# Designing an antibody Fv against a Treponema P-II protein

The target was a nitrogen regulatory protein of the P-II family from Treponema: MQENVNDSSSKNLVRIEIICSQALEEDFNEEFKNAGVAKRYTKISPVMGAGYSNPHLGDAVWPQLNLMYIIYCDDDEAKKIQDIVVKLRKLFITEGIACFIGRGTEV

The starting Fv had heavy (H:) and light (L:) chains, each numbered sequentially: VH: QVQLQQSGPRLVRPSQTLSLTCAISGDSVSNPYTWWSWIRQSPSRGLEWLGRTLVRSSIHNDYAVSVKSRITVNPDTSRNQFTLQLNSVTPEDTALYYCARSSVDDDSPVAIRFDYWGQGTLVTVSS VL: QSALTQPASVSGSPGQSITISCTGTSSNVGYMDLVNWYQQHPDKAPKVLLYEVSKRASGVSSRFSGSKSGNTASLTISGLQAEDQADYHCSSLDSNLDIVFGGGTKLTVL

Folding the sequences together gives this model.
């Protein structure tokens, strides 16, 4: 019998943070839905920041308003979400998309 | 075996609108990972990218700065095609016009690689 | 007039190696590693040879190789063959998000 499976699996999660332009919100939501991932997330919108979306000094353009996804998931789901981030970066090569991966333990 | 088949008039008068169509087989104009572009070629300017369209939950368009005020690229999902409209043409718009595909996949990590092209349509702008 | 500068023509004999240059600025060729090369035979559409500076498209011979140093990208064709006679175009993404091309290079195989 497996005694501690639930305790181990429920405590050790991947934390994914995605920061992107608000213009990509629908694109991320569509990818998440199609892949069946990120069903449980926290979203912070709007956020402001300097980043890839403003790659040159002296631009007269204000930074775009961004949003942030925070997702806790298992390793398999995290891989799918990373693949989505990589694909959307390639499709929208001029948009700044940041993705940070960590570990989290739920108490 | 993606194929792009172009059609449209070959002679356009100055100040009128140049309109071309690119019909797609072997892929969908609504492929959410594929940009559909128009590119033209002339002896004086070589190859010149004009604009592109991407169909997702919304339609994304990018246009070259040089033609941005005059160009529209429209997808037509019901006919699996996309069109170029270039307004207020002059003889400097005389060129061989191509449609082209660029996608994101394992072999194409950046959506600016044009892997399939139409056959080309020579459009002359003159009276 | 083109954003990227290529020599108008180059020539070589069968079996030789030749190099075609594509010179831009820090705002295009030097901006990102997003330089592509296209081959165009007479009366045909261009065909992609290389992308991302040095990656070969599917079915392209290993005789074609690419490199970049600073603001100059290079296409090298080794073991030159008669069917390599064509026009060659480079392209890059610029910092204004436009896709820009070189003026093209006519390769003559002697």
């Amino acid at each position: 019998m497996q005694e501690n499976v639930n305790d181990s699996s429920s405590k050790n999660l991947v934390r994914i943070e995605i920061i992107c332009s608000q213009a990509l919100e629908e694109d991320f939501n569509e990818e998440f839905k199609n892949a069946g991932v990120a069903k449980r997330y926290t979203k912070i919108s709007p956020v402001m920041g300097a980043g890839y979306s403003n790659p040159h000094l002296g631009d007269a353009v204000w930074p775009q308003l961004n949003l942030m996804y925070i997702i806790y998931c298992d390793d398999d789901e995290a891989k799918k979400i990373q693949d989505i981030v990589v694909k959307l970066r390639k499709l929208f090569i001029t948009e700044g998309i940041a993705c940070f991966i960590g570990r989290g333990t739920e108490v | 075996q993606v194929q792009l088949q172009q059609s449209g008039p070959r002679l356009v008068r100055p100040s009128q609108t140049l309109s071309l169509t690119c019909a797609i087989s072997g892929d969908s104009v609504s492929n959410p990972y594929t940009w559909w572009s128009w590119i033209r070629q002339s002896p004086s300017r070589g190859l010149e990218w004009l604009g592109r369209t991407l169909v997702r939950s919304s339609i994304h368009n990018d246009y070259a700065v040089s033609v941005k005020s005059r160009i529209t690229v429209n997808p037509d999902t019901s006919r699996n095609q996309f069109t170029l409209q270039l307004n207020s043409v002059t003889p400097e718009d005389t060129a061989l016009y191509y449609c082209a595909r660029s996608s994101v996949d394992d072999d194409s990590p950046v959506a600016i690689r044009f892997d399939y092209w139409g056959q080309g349509t020579l459009v002359t702008v003159s009276s | 007039q083109s954003a990227l500068t290529q020599p108008a023509s180059v020539s070589g004999s069968p079996g030789q190696s030749i190099t075609i240059s594509c010179t831009g600025t820090s705002s295009n060729v030097g901006y990102m590693d997003l330089v592509n090369w296209y081959q165009q035979h007479p009366d045909k559409a261009p065909k992609v040879l290389l992308y991302e500076v040095s990656k070969r498209a599917s079915g392209v011979s290993s005789r074609f190789s690419g490199s970049k140093s600073g603001n100059t990208a290079s296409l090298t064709i080794s073991g030159l063959q008669a069917e390599d006679q064509a026009d060659y175009h480079c392209s890059s993404l610029d910092s204004n998000l436009d896709i820009v091309f070189g003026g093209g290079t006519k390769l003559t195989v002697l």

All structures were computed, and every statement about binding is a prediction drawn from a modelled interface, not a measurement.

## The heavy-chain loops and the target helices

Step 1 combined H:H60L in CDR-H2 with H:V104Q in CDR-H3. Predicted affinity decreased sharply against the starting design, which served as the reference. H:H60 had hydrogen-bonded to target D27 and rested on F92, while H:V104 had lain against target K90 and L91. The variant could not be placed reliably, but a nonpolar group beside an acid and a polar group beside a leucine were both plausible mismatches.

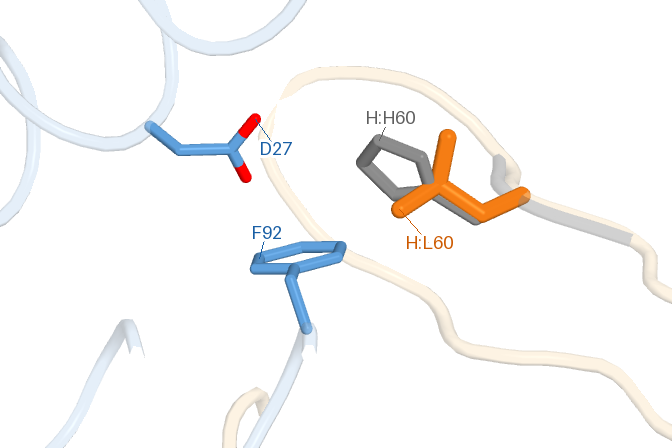
H:H60L overlaid on the earlier pose, with the old side chain in gray, the new in orange, and target D27 and F92 in blue. Here and below, any dashes link polar atoms that lie close in one sampled model; the discussion ignores those that don't recur across predictions.

Step 2 made H:Y33K and H:W35M in CDR-H1, a predicted loss. H:Y33 had hydrogen-bonded to target E31 and packed against E31 and K87. H:W35 had hydrogen-bonded to the backbone of target L91 and touched F92. No dependable pose emerged, so the loss of rings that combine packing with hydrogen bonding was only a likely explanation.

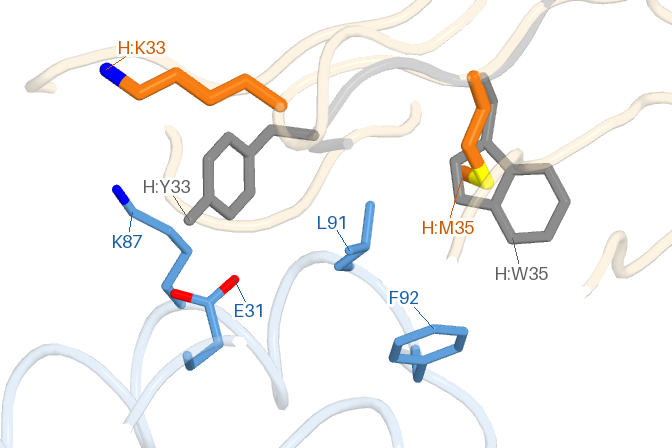
H:Y33K and H:W35M on the earlier pose, beside target E31, K87, L91 and F92.

Step 3 introduced H:Y33N, H:S57D and L:L34D, giving a poorer predicted binder. The Fv adopted a different pose, in which H:N33 only grazed target T94 instead of engaging E31 and K87. The backbone hydrogen bond from H:S57 to target E30 disappeared, as did the faint contact of L:L34 with target I93. Neither new aspartate found a lasting partner.

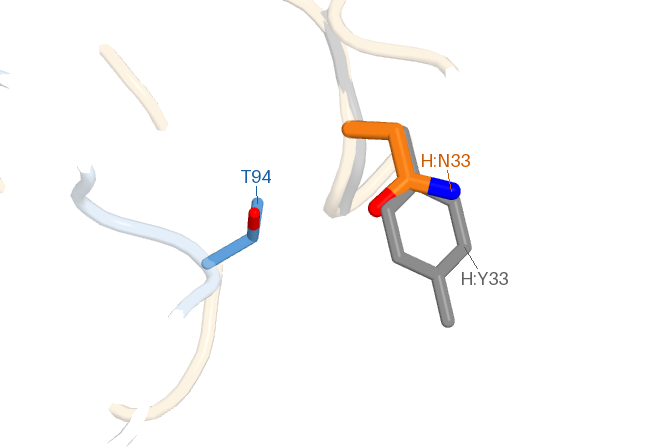
H:Y33N near target T94, with the old binder overlaid on the new pose.

Step 4 paired H:W35R with H:H60I and was expected to hurt binding greatly. Both original rings had leaned on target F92, and isoleucine could not replace the histidine's hydrogen bond to target D27. Arginine may also have brought charge into a nonpolar patch, although the pose was too uncertain to show this.

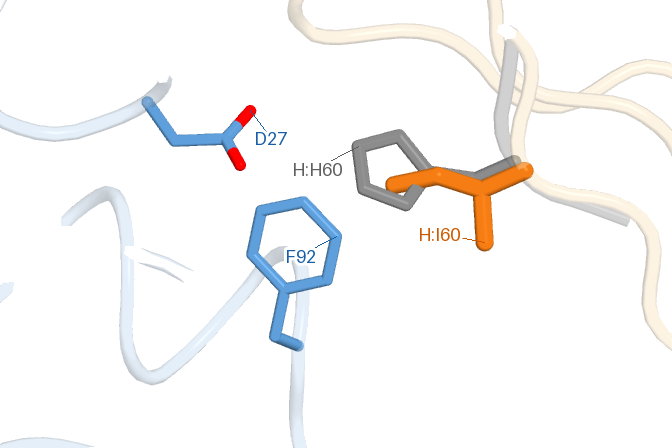
H:H60I on the earlier pose, beside target D27 and F92.

Step 5, H:R56S with L:Y31L, brought a large predicted loss. From CDR-H2, H:R56 had formed salt bridges with target D27 and E31 while lying across L91 and F92. Serine has neither that charge nor that reach. Because L:Y31 in CDR-L1 had no persistent contact, the arginine was the likelier cause, though no reliable pose supported the inference.

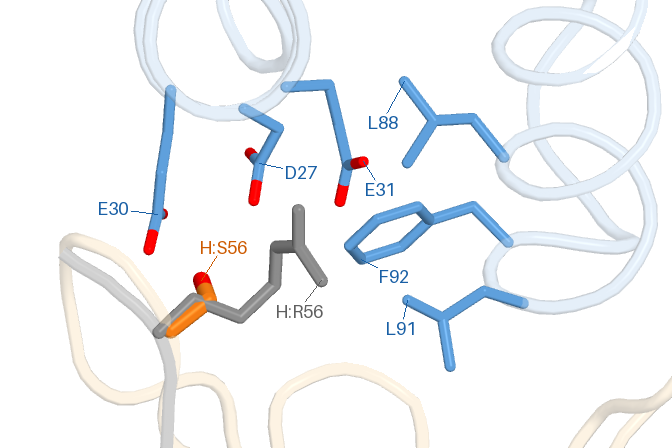
H:R56S on the earlier pose, among target D27, E30, E31, L88, L91 and F92.

## The F92 loop and its surroundings

Step 6 joined H:W35L to L:S95Y and was predicted to impair binding. Leucine lacks the indole NH that had bonded to the backbone of target L91, and it merely brushed that residue and no longer reached F92. H:R56 also lost its packing on target L91, although the H:S108 backbone gained a hydrogen bond to target K90. In CDR-L3, neither L:S95 nor L:Y95 engaged the target consistently.

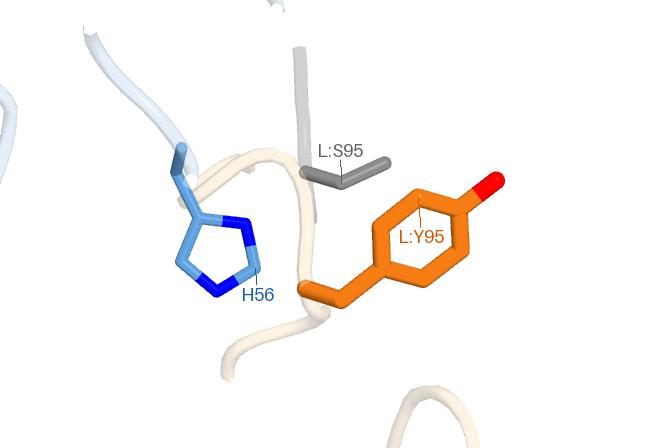
L:S95Y shown with target H56.

Step 7 combined H:H60Y, H:V104I and L:L97F, leaving predicted affinity about unchanged. Tyrosine preserved the hydrogen bond to target D27 and the contact with F92, and it also bonded to the A23 backbone. H:I104 added target K87 to its neighbours, while L:F97 spread from target T94 to H56 and I93. The broader contact brought no evident advantage, and the starting design remained the reference.

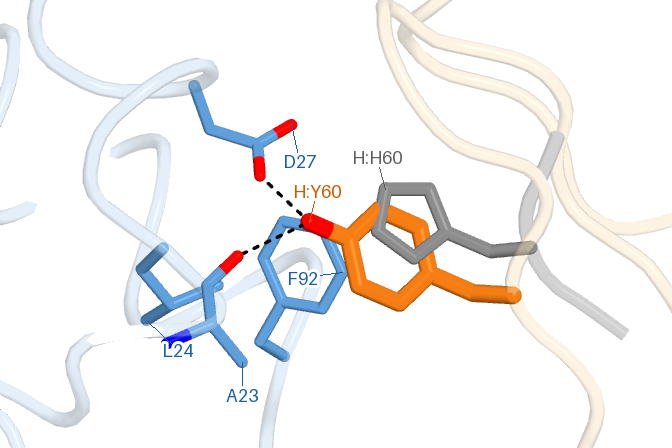
H:H60Y with target A23, L24, D27 and F92.

Step 8 made H:H60A and L:S95G, and predicted affinity decreased. Alanine's methyl group could not hydrogen-bond to target D27 and offered little surface to F92. L:S95 had no regular partner to lose, which pointed toward the heavy-chain substitution, but the variant's placement was uncertain.

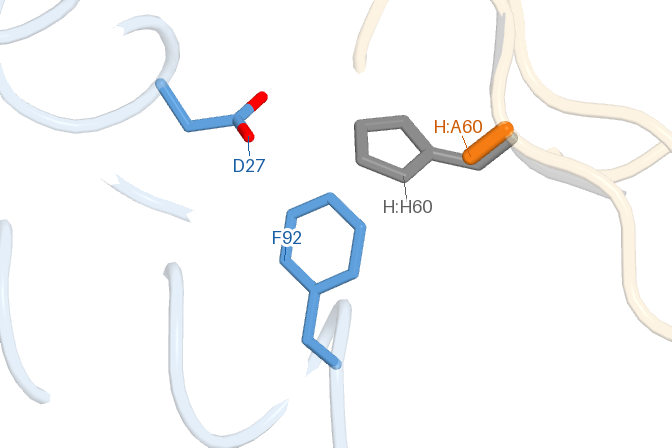
H:H60A with target D27 and F92.

Step 9 introduced H:Y33D, H:W35L and H:V104Y, yielding a much poorer predicted binder with no trustworthy pose. Aspartate may have repelled target E31, the tyrosine's former partner, and leucine again removed the donor to the target L91 backbone. A tyrosine may also have crowded the valine's site by target K90 and L91. These effects could not be separated.

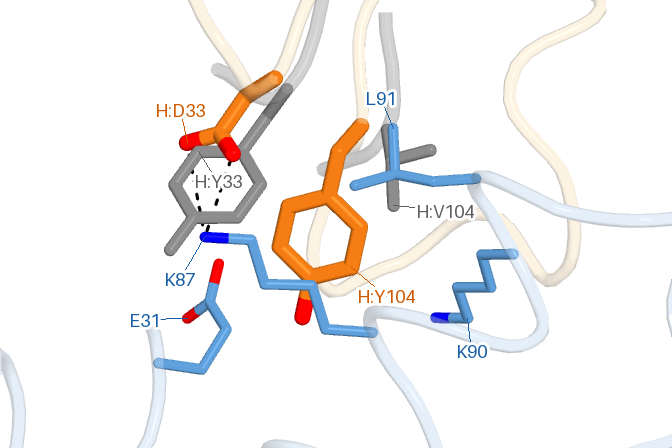
H:V104Y and H:Y33D with target E31, K87, K90 and L91.

Step 10, H:R56Y with H:P109D, was predicted to impair binding severely. Neutral tyrosine could not reproduce the arginine's salt bridges to target D27 and E31, whereas H:P109 in CDR-H3 had only skimmed target K90. Lost charge pairing was a reasonable reading, though the new contacts could not be established.

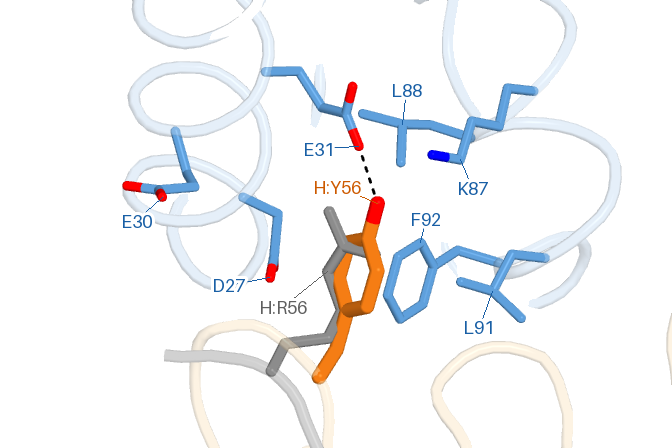
H:R56Y among target D27, E30, E31, K87, L88, L91 and F92.

Step 11 made H:L54F, H:V104I and L:L97I, together a predicted loss. H:F54 covered target L91 and F92 as leucine had, but H:I104 retained only target L91, and L:I97 let go of target T94. H:Y33 lost target E31, and H:R56 left target L91 and approached the like-charged K87, although H:S57 gained a bond to the target E26 backbone. Even swaps among hydrophobic residues could apparently disturb nearby polar contacts.

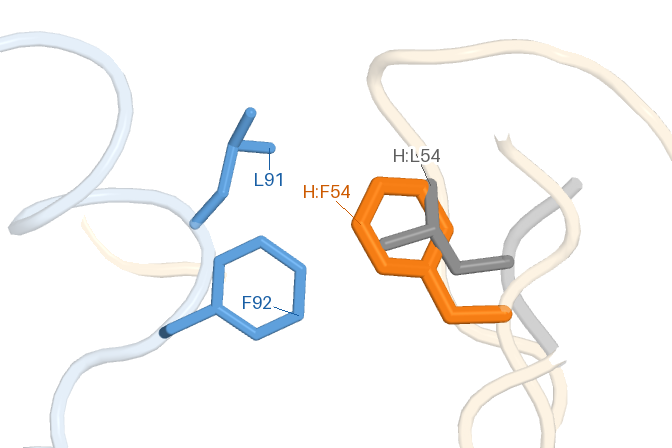
H:L54F with target L91 and F92.

## The acidic patch

Step 12 placed H:P32F and H:T34M in CDR-H1 and was expected to hurt binding. Both original residues had lightly touched target L91. The phenylalanine lay against target E30 instead, the methionine made no stable contact, and the H:D105 backbone gained a hydrogen bond to target K90. These contacts did not explain the result.

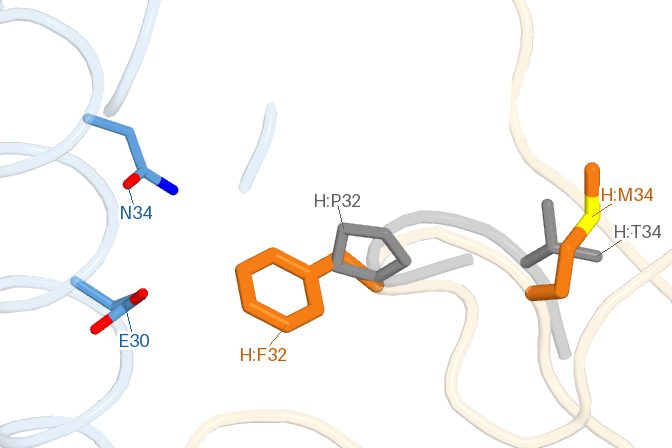
H:P32F and H:T34M with target E30 and N34.

Step 13 combined H:H60R with H:A111G, and predicted affinity increased. Arginine turned the hydrogen bond with target D27 into a salt bridge and stayed against F92. Glycine gave up alanine's slight contacts with target K90 and L91, but elsewhere in CDR-H3, H:D106 formed a salt bridge with target K90 and H:V110 bonded to it backbone to backbone. L:M32 reached target I93, while H:W35 lost its hold on target L91 and F92. Better charge pairing and a more adaptable loop may each have contributed. Both substitutions were carried forward in the new reference.

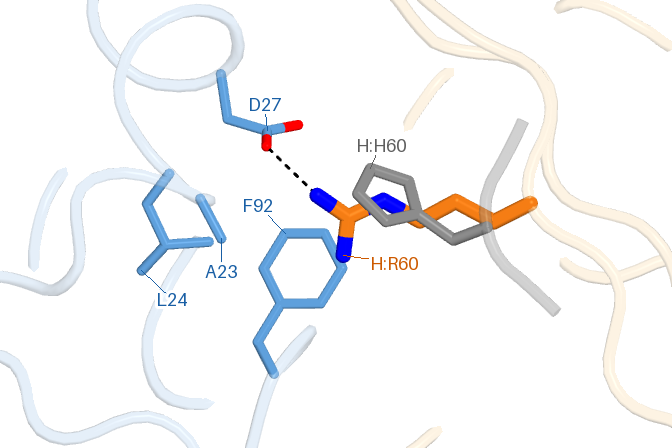
H:H60R with target A23, L24, D27 and F92.

Step 14 added H:S58R and H:I112V, producing a poorer predicted binder than that reference. H:S58 in CDR-H2 had lacked a steady partner, whereas arginine formed a salt bridge with target E26 and a hydrogen bond to the A23 backbone. Neither H:I112 nor H:V112 held a contact. The favorable-looking interactions left the loss unexplained, and neither substitution was kept.

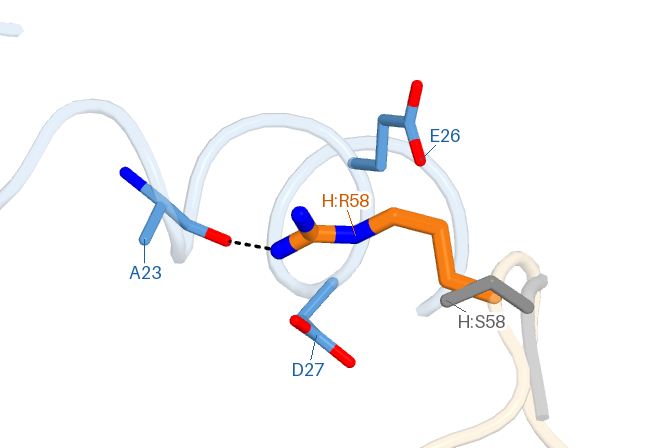
H:S58R with target A23, E26 and D27.

## CDR-H3 and the light chain around K90

Step 15 introduced H:V110P, H:I112V and L:G30R, a large predicted gain. The pose shifted, yet the new side chains made only glancing contacts: H:P110 with target K90 and I93, H:V112 with target I93, and L:R30 with target L57. H:V110 had packed against target I93 and bonded to the K90 backbone, while the other two positions had been unengaged.

The backbone bond to target K90 now came from H:G111, and H:W35 recovered its interactions with target L91 and F92. The H:D106 salt bridge was lost, along with packing by H:P109 and L:M32. Proline may have steadied a loop shape that seated the Fv better, but no variant isolated it. All three substitutions entered the reference.

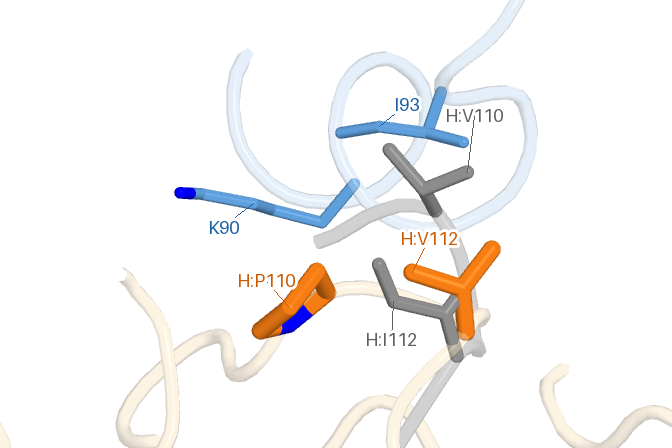
H:V110P and H:I112V near target K90 and I93, with the old binder overlaid on the new pose.

## The contacts around E31

Step 16 made H:R56Y and L:R30T, and predicted affinity decreased steeply. Tyrosine lay against target D27, E31, L88 and F92 and hydrogen-bonded to E31, but the arginine's salt bridges were gone. L:T30 lost the slight contact with target L57. Target K90 also parted from its salt-bridge partner L:E52 and from the like-charged L:K55. New contacts from H:S57 to target D27 and from H:P110 to target I93 did not compensate. As in steps 5 and 10, the acidic site appeared to favor a positive charge, and the reference stood.

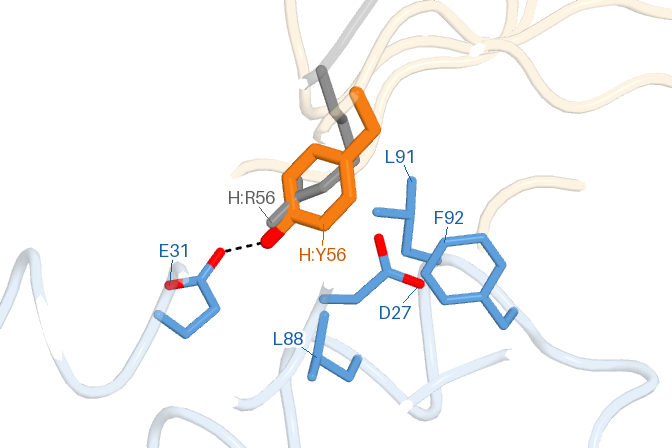
H:R56Y with target D27, E31, L88, L91 and F92.

Step 17 combined H:Y33H, H:P109Y and L:Y31S and was expected to hurt binding greatly. The shorter histidine lost the hydrogen bond to target E31 and only grazed K87 and L91. Serine gave up the packing that L:Y31 had by then acquired on target L57. H:Y109 covered target K90 and I93 more fully than proline had, but L:E52 and L:K55 again separated from K90. The losses apparently outweighed the added packing, and the variant was not carried forward.

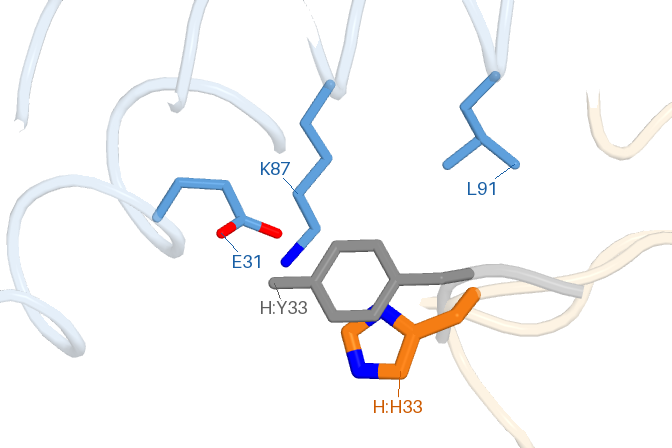
H:Y33H with target E31, K87 and L91.

## The whole interface

The best design came from step 15 and was a far better predicted binder than the start, with a confidently modelled interface. It carried H:H60R, H:V110P, H:A111G, H:I112V and L:G30R.

Its sequence was: VH: QVQLQQSGPRLVRPSQTLSLTCAISGDSVSNPYTWWSWIRQSPSRGLEWLGRTLVRSSIRNDYAVSVKSRITVNPDTSRNQFTLQLNSVTPEDTALYYCARSSVDDDSPPGVRFDYWGQGTLVTVSS VL: QSALTQPASVSGSPGQSITISCTGTSSNVRYMDLVNWYQQHPDKAPKVLLYEVSKRASGVSSRFSGSKSGNTASLTISGLQAEDQADYHCSSLDSNLDIVFGGGTKLTVL

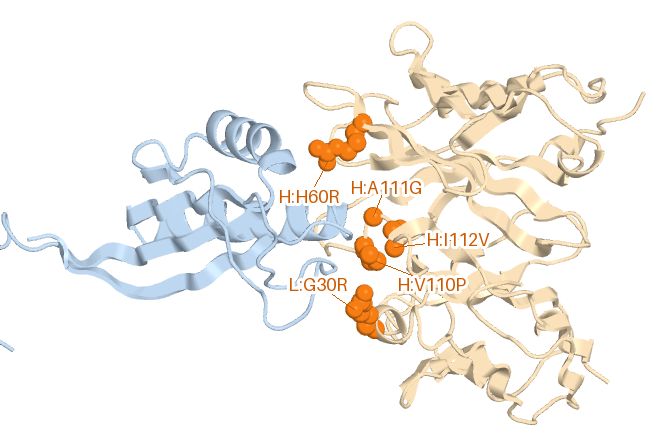
The final complex, with the target in pale blue, the binder in pale orange, and side chains that differ from the start as orange spheres.

Because substitutions always came in groups, the preferences of single positions remained inferences. The predictions favored long, positive side chains facing target D27 and E31, supplied by H:R56 and H:R60. Histidine and tyrosine, which could still hydrogen-bond to D27, appeared workable in place of H:R60. The predictions also favored aromatic hydrogen-bond donors, with H:Y33 reaching target E31 and H:W35 reaching the target L91 backbone. Every variant that replaced either was a poorer predicted binder.

Around target K90, L91 and F92, the favored design kept modest aliphatic side chains at H:L54 and H:V104, and its CDR-H3 loop, containing H:P110 and H:G111, met K90 backbone to backbone. The light chain completed the site, with L:E52 paired to target K90 and L:Y31, L:L34 and L:L97 covering the target loop residues L57, I93 and T94.

The predictions argued against removing the charge of H:R56, putting purely nonpolar residues opposite target D27, or trading away the CDR-H1 aromatics. Added bulk or charge at the rim gave no dependable benefit. What they favored was matched charge on the acidic patch, beside close packing on target L91 and F92.